# A nanobody against Sulfuracidifex PqqD, residue by residue

Let us begin with a glutamate. It sat on a strand in the middle of the binding site, offering its backbone to one nanobody loop and its carboxylate to the other two. It belonged to our target, coenzyme PQQ synthesis protein D (PqqD) from Sulfuracidifex.

The target sequence: MDFNEMKERKPSKKGEFLDMAEDGQNFIIKLSDDKVFEVHPVAYYVWSLCDGNTSVETIVDKIEEEIKKEPEGSQSEITKDQLIEPVVTILNELEKASLIMF

The starting nanobody: QVQLVESGGGLAQAGGSLRLSCAASGRTISTYYMAWFRQPPGKEREFVAAGSGISGSTYYADSVKGRFTISRDNAKNTVYLQMNSLKPEDTAVYYCAARREGYVVSLTDYDYWGQGTQVTVSS

Co-folded model of the target and the binder:
Amino acid sequence: MDFNEMKERKPSKKGEFLDMAEDGQNFIIKLSDDKVFEVHPVAYYVWSLCDGNTSVETIVDKIEEEIKKEPEGSQSEITKDQLIEPVVTILNELEKASLIMF
Amino acid sequence: QVQLVESGGGLAQAGGSLRLSCAASGRTISTYYMAWFRQPPGKEREFVAAGSGISGSTYYADSVKGRFTISRDNAKNTVYLQMNSLKPEDTAVYYCAARREGYVVSLTDYDYWGQGTQVTVSS
Repeated sequence: MDFNEMKERKPSKKGEFLDMAEDGQNFIIKLSDDKVFEVHPVAYYVWSLCDGNTSVETIVDKIEEEIKKEPEGSQSEITKDQLIEPVVTILNELEKASLIMF
Repeated sequence: QVQLVESGGGLAQAGGSLRLSCAASGRTISTYYMAWFRQPPGKEREFVAAGSGISGSTYYADSVKGRFTISRDNAKNTVYLQMNSLKPEDTAVYYCAARREGYVVSLTDYDYWGQGTQVTVSS
């Protein structure tokens, strides 16, 4: 699914946070006893926003907002348009894993 | 595409050791999540061990923790399974498996599989 197909969808998350990964950065989400996932921090944040009431376009906006909160010395010059492809990729990976439903 | 070829299987005595190798070709495994599975006689294939190429995190089935170690050598594009303190119940066909790393990585579902190598542990 591309951005134009998903941007107004309001995905709902499935699964539960289980633990931090061994590296202390990634997250472990459990969907069932035999379905366990290691999830990148940005993908975990996207998943946590999937409450069935937040559009994909709003999810992109929220990520852009979080990036702008970073201290100026570590600030990235990432635009909203540059966030679309990673967020679309994350949402498609989450859906393929059954960790969200559109 | 990724091709996986296992080697190093064979006959071992209980309490012994074996090291399995999984040679990968087609793509470098440095960004692949690599795993070992096994299929005991008359049973379904079961998870043994997995390791991230990016984070270095490793995971083991409870039945092999402390006895088996997954490792990799990126220069040789090869993943290893060191099997110590072998038991007759470790008898199985052992499979190497791979999936591309990404934002969401299944610890149990893999896209590429080797043909397997037989490990037989006698009492």

Every structure and every effect on binding you will meet here was computed, and none was measured. Residues are numbered sequentially along each chain, without an antibody numbering scheme.

Our glutamate was Glu38, and it accepted hydrogen bonds from the nanobody's Tyr33 in CDR1 and Tyr59 in CDR2. CDR3 ran alongside the target's strand, with Ile/Tyr-sized room to explore at one end and polar contacts at the other: binder residues 103, 105 and 107 made backbone hydrogen bonds with target His40, Glu38 and Val36, and binder Asp109 paired with target Lys35. Each mutant was built on the current lead and compared with it, and its mutations were kept only if it took over.

## The three loops across the site

We start in CDR3 with Y103R+S106Y, which was predicted to impair binding severely. The binder's Tyr103 had rested against target His40, Thr89, Ile90 and Glu93, and Ser106 against Phe37. The mutant could not be placed reliably, so we had no new contacts to inspect and could not divide the blame.

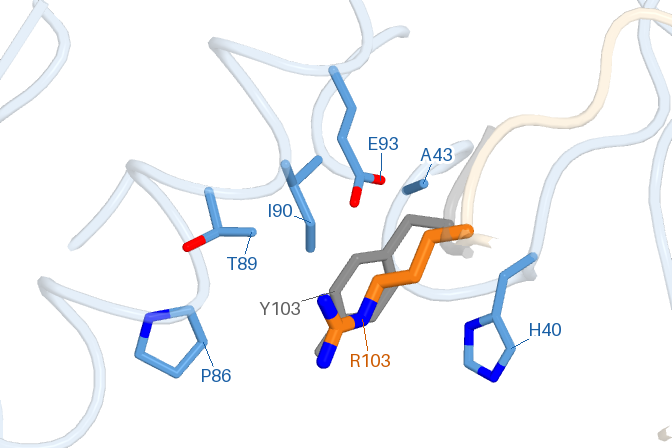
Y103R is shown with target His40, Thr89, Ile90 and Glu93, with the old side chain in gray, the new one in orange and target residues in blue. Here and below, any dashes link polar atoms that lie close in one sampled model; the discussion ignores those that don't recur across predictions.

Y33S+G102V was inferior by the score. The binder's Tyr33 had hydrogen-bonded to Glu38, while Gly102 in CDR3 only grazed target Glu93. Serine may have been too short, or valine awkward in a spot suited to glycine, but the binding position was too uncertain to tell.

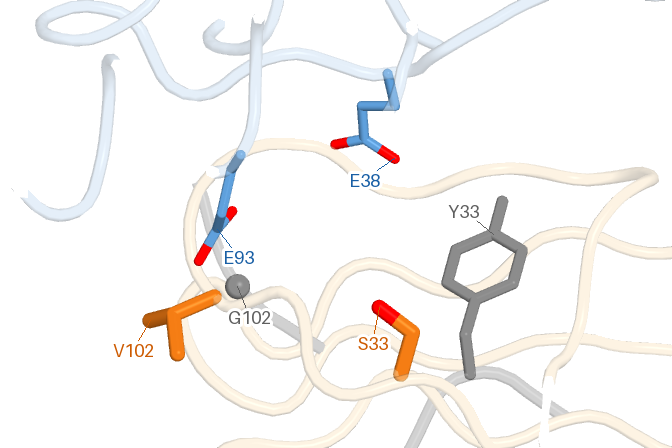
Y33S and G102V are shown with target Glu38 and Glu93.

Next came T58R+Y103I, predicted to improve binding, and it became the current lead. In CDR2, Thr58 had made a backbone hydrogen bond to target Glu22. Arg58 paired backbone to backbone with that residue and added a salt bridge to Asp23, a natural match for an acidic loop. Ile103 kept the bond to His40 and the packing against His40, Ile90 and Glu93, but gave up Thr89 and a backbone bond to Glu93.

The neighbours shifted too. The binder's Ser57 replaced Tyr59 as a partner for Glu38, and Val104 lost its backbone bond to Glu93. In the framework, Tyr60 settled against target Glu22 and Lys65 formed a salt bridge with Asp19. The two mutations arrived together, so neither could claim the gain alone.

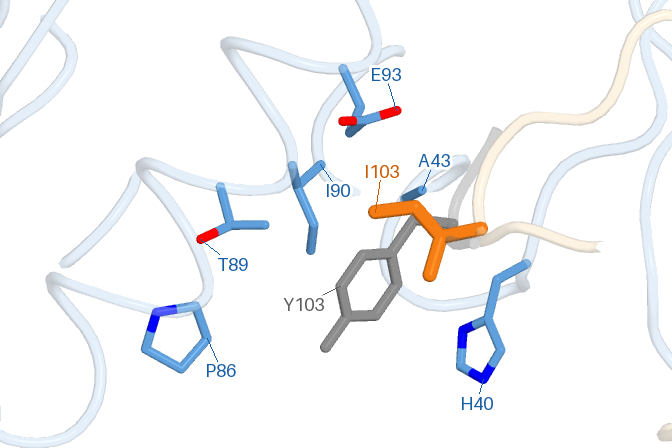
Y103I is shown with target His40, Thr89, Ile90 and Glu93.

L107F, further along CDR3, was predicted to impair binding. Leucine had touched target Ile28, Val36, Phe37 and Glu38; phenylalanine kept the backbone bond to Val36 but lost Phe37. CDR2 also rearranged. Ser55 and Ser57 found new hydrogen bonds and Tyr59 moved from Ile28 to Val36, while Arg58 lost its links to Glu22 and Asp23. The larger ring may have nudged the binder out of position.

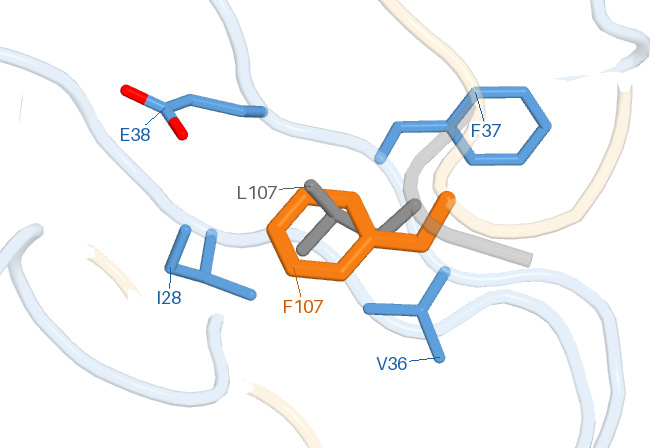
L107F is shown with target Ile28, Val36, Phe37 and Glu38.

## CDR1 and the central glutamate

With Y33W, the result was far inferior by the score. Tryptophan still lay against Glu38 but lacked tyrosine's hydrogen bond. The binder's Tyr59 picked up a bond to that glutamate, but Arg58 lost its salt bridge and Tyr60 left Glu22. A bulkier ring apparently cost contacts well beyond its own.

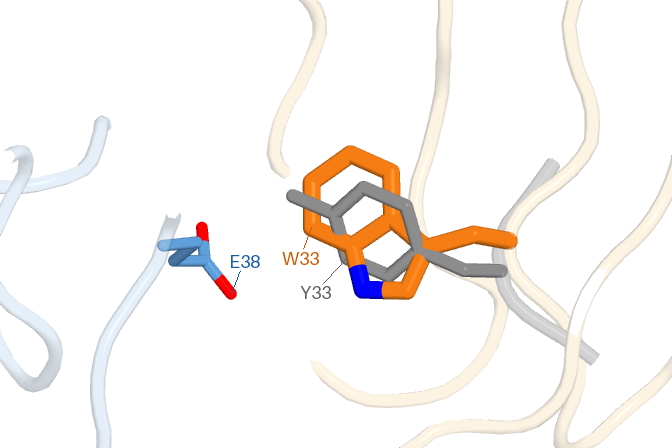
Y33W is shown with target Glu38.

What about a charge there? Y33K left predicted binding about the same, and the lead kept its tyrosine. Lysine traded the hydrogen bond and ring packing for a salt bridge with Glu38. Binder Val105 gained contact with Glu38, and Val104 lost contact with Phe37. A long, positive side chain seemed a fair substitute, and no more.

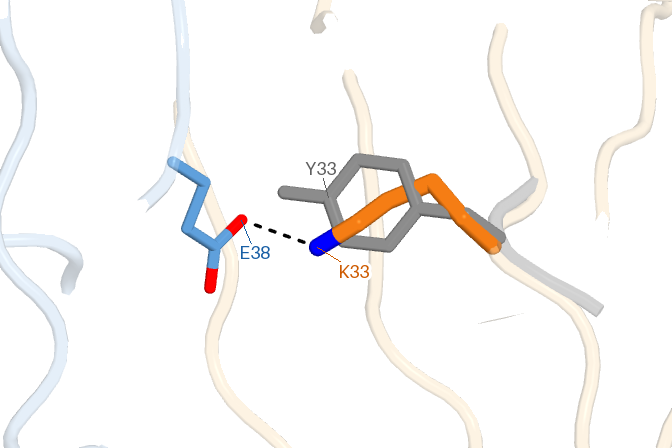
Y33K is shown with target Glu38.

## CDR2 and the acidic loop

R58P was predicted to impair binding greatly. Proline has neither a backbone NH nor a charge, and it merely brushed target Glu22, losing both the backbone pairing and the bridge to Asp23. The Ser57–Glu38, Tyr60–Glu22 and Lys65–Asp19 contacts between binder and target went as well. This suggested that position 58 helped seat that whole side of the nanobody.

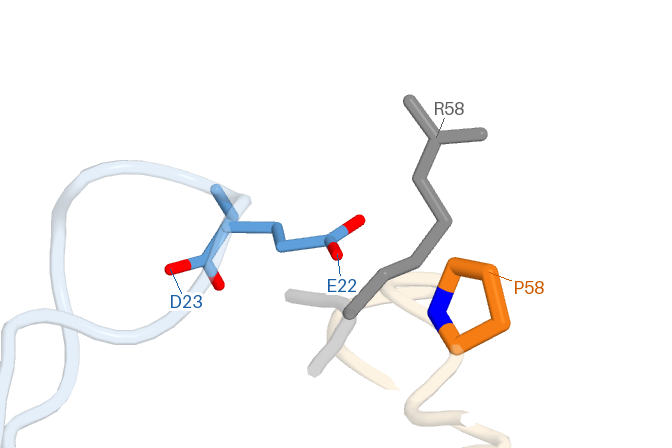
R58P is shown with target Glu22 and Asp23.

S55D proved superior by the score and joined the current lead. Serine had sat at the fringe of target Asp23, Asn26 and Glu38, whereas aspartate made a hydrogen bond to Asn26. Notice that it also brought a negative charge close to Glu38. Presumably the new bond outweighed that repulsion.

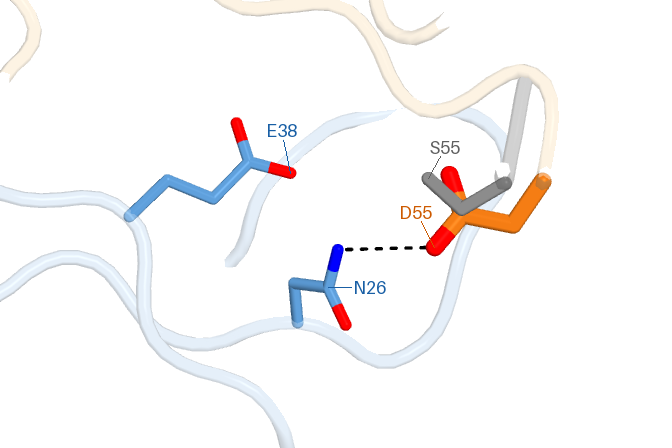
S55D is shown with target Asn26 and Glu38.

## Along the target's strand

For R58I+L107P, the prediction was a heavy loss of binding, and no dependable pose emerged. Isoleucine could not supply the binder's salt bridge to target Asp23, and proline could not donate a backbone hydrogen bond to Val36. Either change might have been enough.

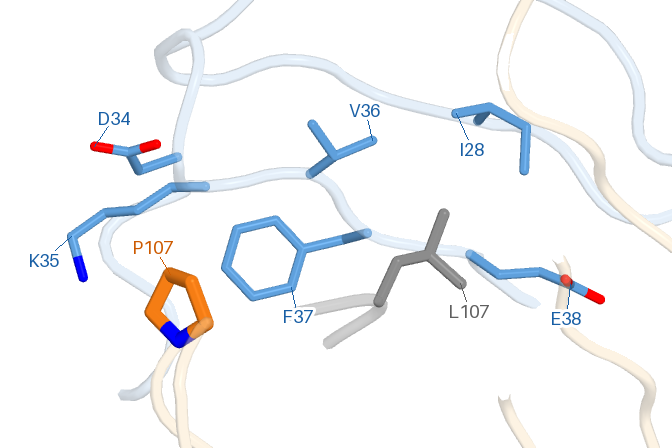
L107P is shown with target Ile28, Val36, Phe37 and Glu38, with the mutant laid onto the earlier design's pose.

T108S made no real difference by the score and was not kept. Serine preserved the CDR3 hydrogen bond to the backbone of target Asp34 but lost threonine's packing against it, while binder Ile103 regained Thr89. The methyl group appeared dispensable.

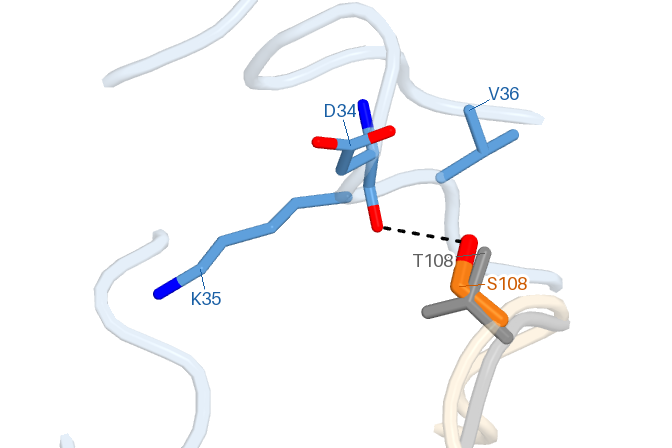
T108S is shown with target Asp34, Lys35 and Val36.

V105Y+S106Y came out far inferior by the score. The binder's Val105 had paired with the backbone of Glu38, and Ser106 had lain against Phe37. Two large rings may have crowded this closely apposed stretch, though the model gave no trustworthy arrangement in which to check.

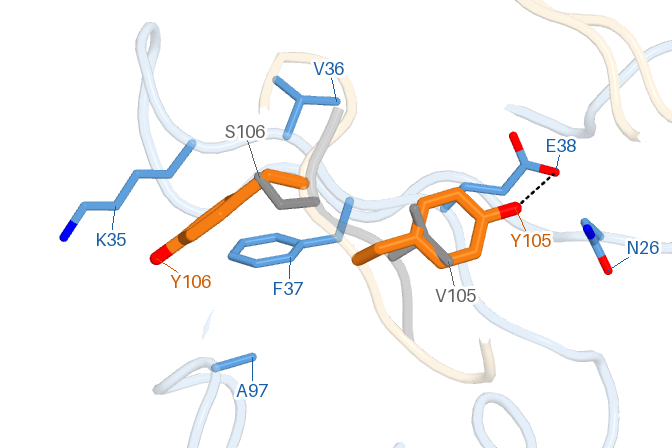
V105Y and S106Y are shown with target Asn26, Val36, Phe37 and Glu38.

S57N+L107H was predicted to weaken binding sharply. It altered both the CDR2 serine bonded to Glu38 and the CDR3 leucine lying over target Ile28, Val36 and Phe37. A polar ring plausibly suited that greasy patch poorly, but the complex was unresolved and the two effects could not be separated.

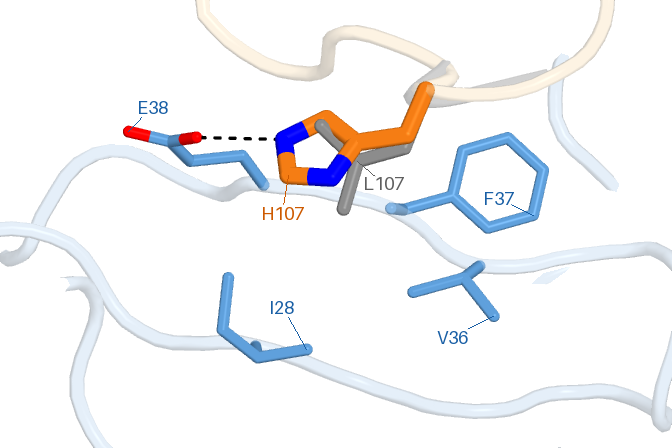
L107H is shown with target Ile28, Val36, Phe37 and Glu38.

Then S57A+S106R, which was much inferior by the score and also lacked a convincing pose. Alanine removed the binder hydroxyl that had served Glu38, and arginine put a long, charged side chain beside target Phe37, near Lys35. Every mutant that enlarged position 106 had fared badly, but each carried a second mutation, so the case against bulk remained circumstantial.

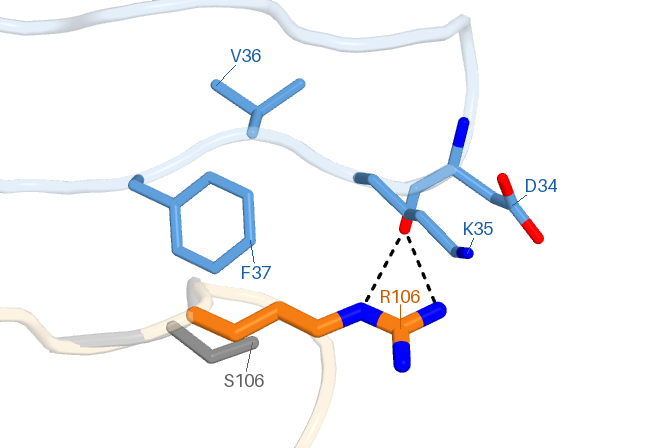
S106R is shown with target Asp34, Lys35, Val36 and Phe37.

On its own, V105L was predicted to impair binding. Leucine kept the backbone bond with Glu38 and added side-chain contact with it, while binder Val104 exchanged target Phe37 for Glu93. These contacts did not clearly explain the loss. One possibility was that valine, branched close to the backbone, better supported an extended strand.

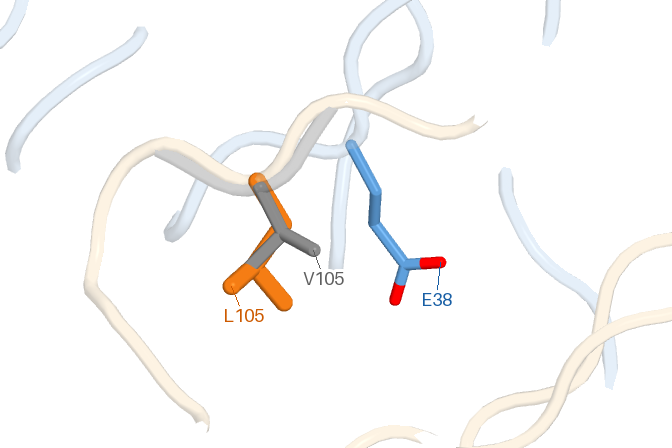
V105L is shown with target Glu38.

L107V was predicted to improve binding and was carried into the current lead. Valine no longer reached target Ile28, but kept Val36, Phe37, Glu38 and the backbone bond to Val36. Beside it, binder Val105 came against Glu38, and Thr108 gained a hydrogen bond to the Val36 backbone. Recall the phenylalanine at this position: together, the two results suggested that a compact side chain let CDR3 lie closer along the strand.

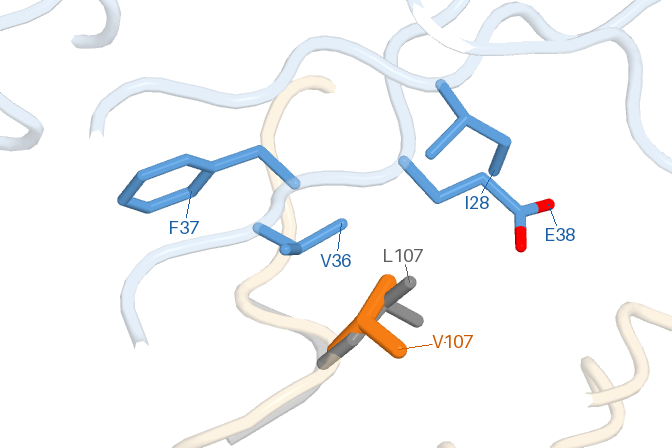
L107V is shown with target Ile28, Val36, Phe37 and Glu38.

## Around the glutamate and the helix

S57R was far inferior by the score. In place of serine's hydrogen bond, this CDR2 arginine formed a salt bridge with Glu38 and touched target Ala21, Gly24 and Asn26. That sounds attractive, and the contacts did not account for the outcome. Perhaps the space was too tight for so large a charged group.

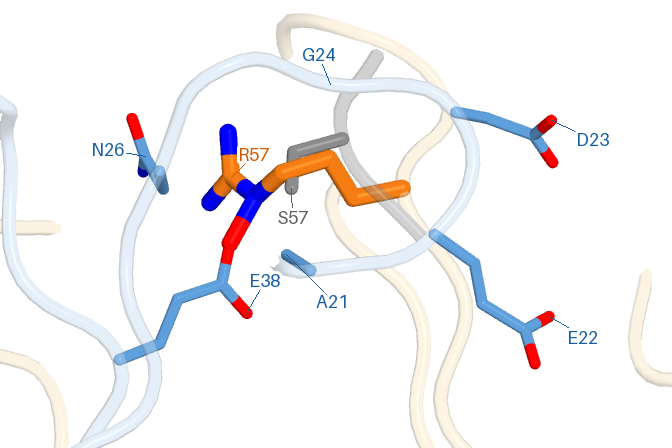
S57R is shown with target Ala21, Gly24, Asn26 and Glu38.

Next door, G56D left predicted binding essentially unchanged and was set aside. Glycine and aspartate alike only skirted target Glu22 and Asp23. This binder position was probably too peripheral for the extra charge to matter.

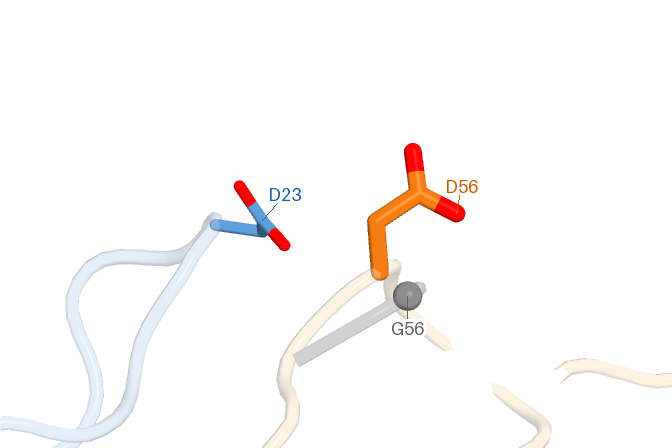
G56D is shown with target Asp23.

With V104A, binding was predicted to suffer badly. This CDR3 valine had nestled against target Val39 on the strand and Glu93 and Leu94 on the helix. After the loss of just two methyl groups, the nanobody could no longer be positioned with confidence. We could infer that valine served as a hydrophobic anchor between strand and helix.

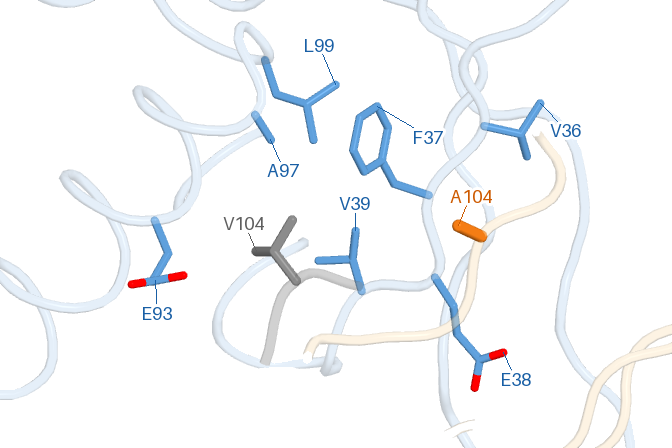
V104A is shown with target Phe37, Val39, Glu93 and Leu99, with the mutant laid onto the earlier design's pose.

Back in CDR1, Y33H was inferior by the score. Histidine still hydrogen-bonded to Glu38 and lay against it. However, binder Ser57 lost its own bond to Glu38 and met Asn26 instead, Val105 lost Glu38, and Val107 lost Phe37. A hydrogen bond at position 33 was evidently not sufficient; the shorter side chain may have disturbed the surrounding fit.

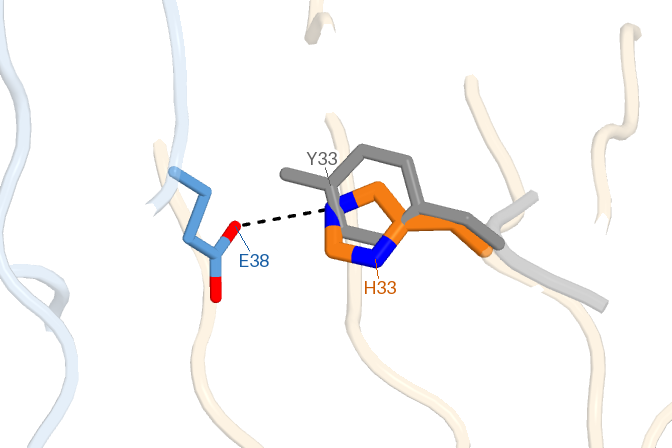
Y33H is shown with target Glu38.

## The whole interface

The best design carried S55D+T58R+Y103I+L107V. It was far superior to the starting nanobody by the score, and its interface was predicted with confidence.

Its sequence: QVQLVESGGGLAQAGGSLRLSCAASGRTISTYYMAWFRQPPGKEREFVAAGSGIDGSRYYADSVKGRFTISRDNAKNTVYLQMNSLKPEDTAVYYCAARREGIVVSVTDYDYWGQGTQVTVSS

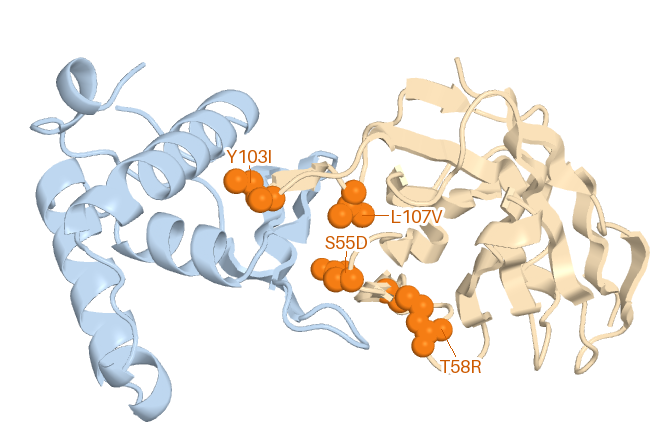
The whole final complex is shown with the target in pale blue, the binder in pale orange and the side chains that differ from the start as orange spheres.

So what did this target want? The predictions favored a CDR3 laid along its strand, with binder positions 103, 105 and 107 bonded to the backbone of His40, Glu38 and Val36. They favored compact, branched hydrophobic side chains there: valine at 104, against Val39 and Leu94, and valine at 105 and 107, with isoleucine accommodated at 103. Ser106 stayed small beside Phe37, threonine or serine at 108 bonded to Asp34, and Asp109 met Lys35.

Around target Glu38, the predictions favored tyrosine at binder position 33, with lysine about equal, and serine at 57. Aspartate at 55 suited Asn26. The target's acidic stretch was matched by Arg58, holding Glu22 and Asp23, and by Lys65, holding Asp19.

They disfavored shrinking Val104, enlarging 105 or 107, tryptophan or histidine at 33, arginine at 57 and proline at 58, and they cast doubt on bulk at 106. On this surface, an added contact or salt bridge was no guarantee of better predicted binding, and side chains that left the neighbouring contacts in place were generally the safer choice.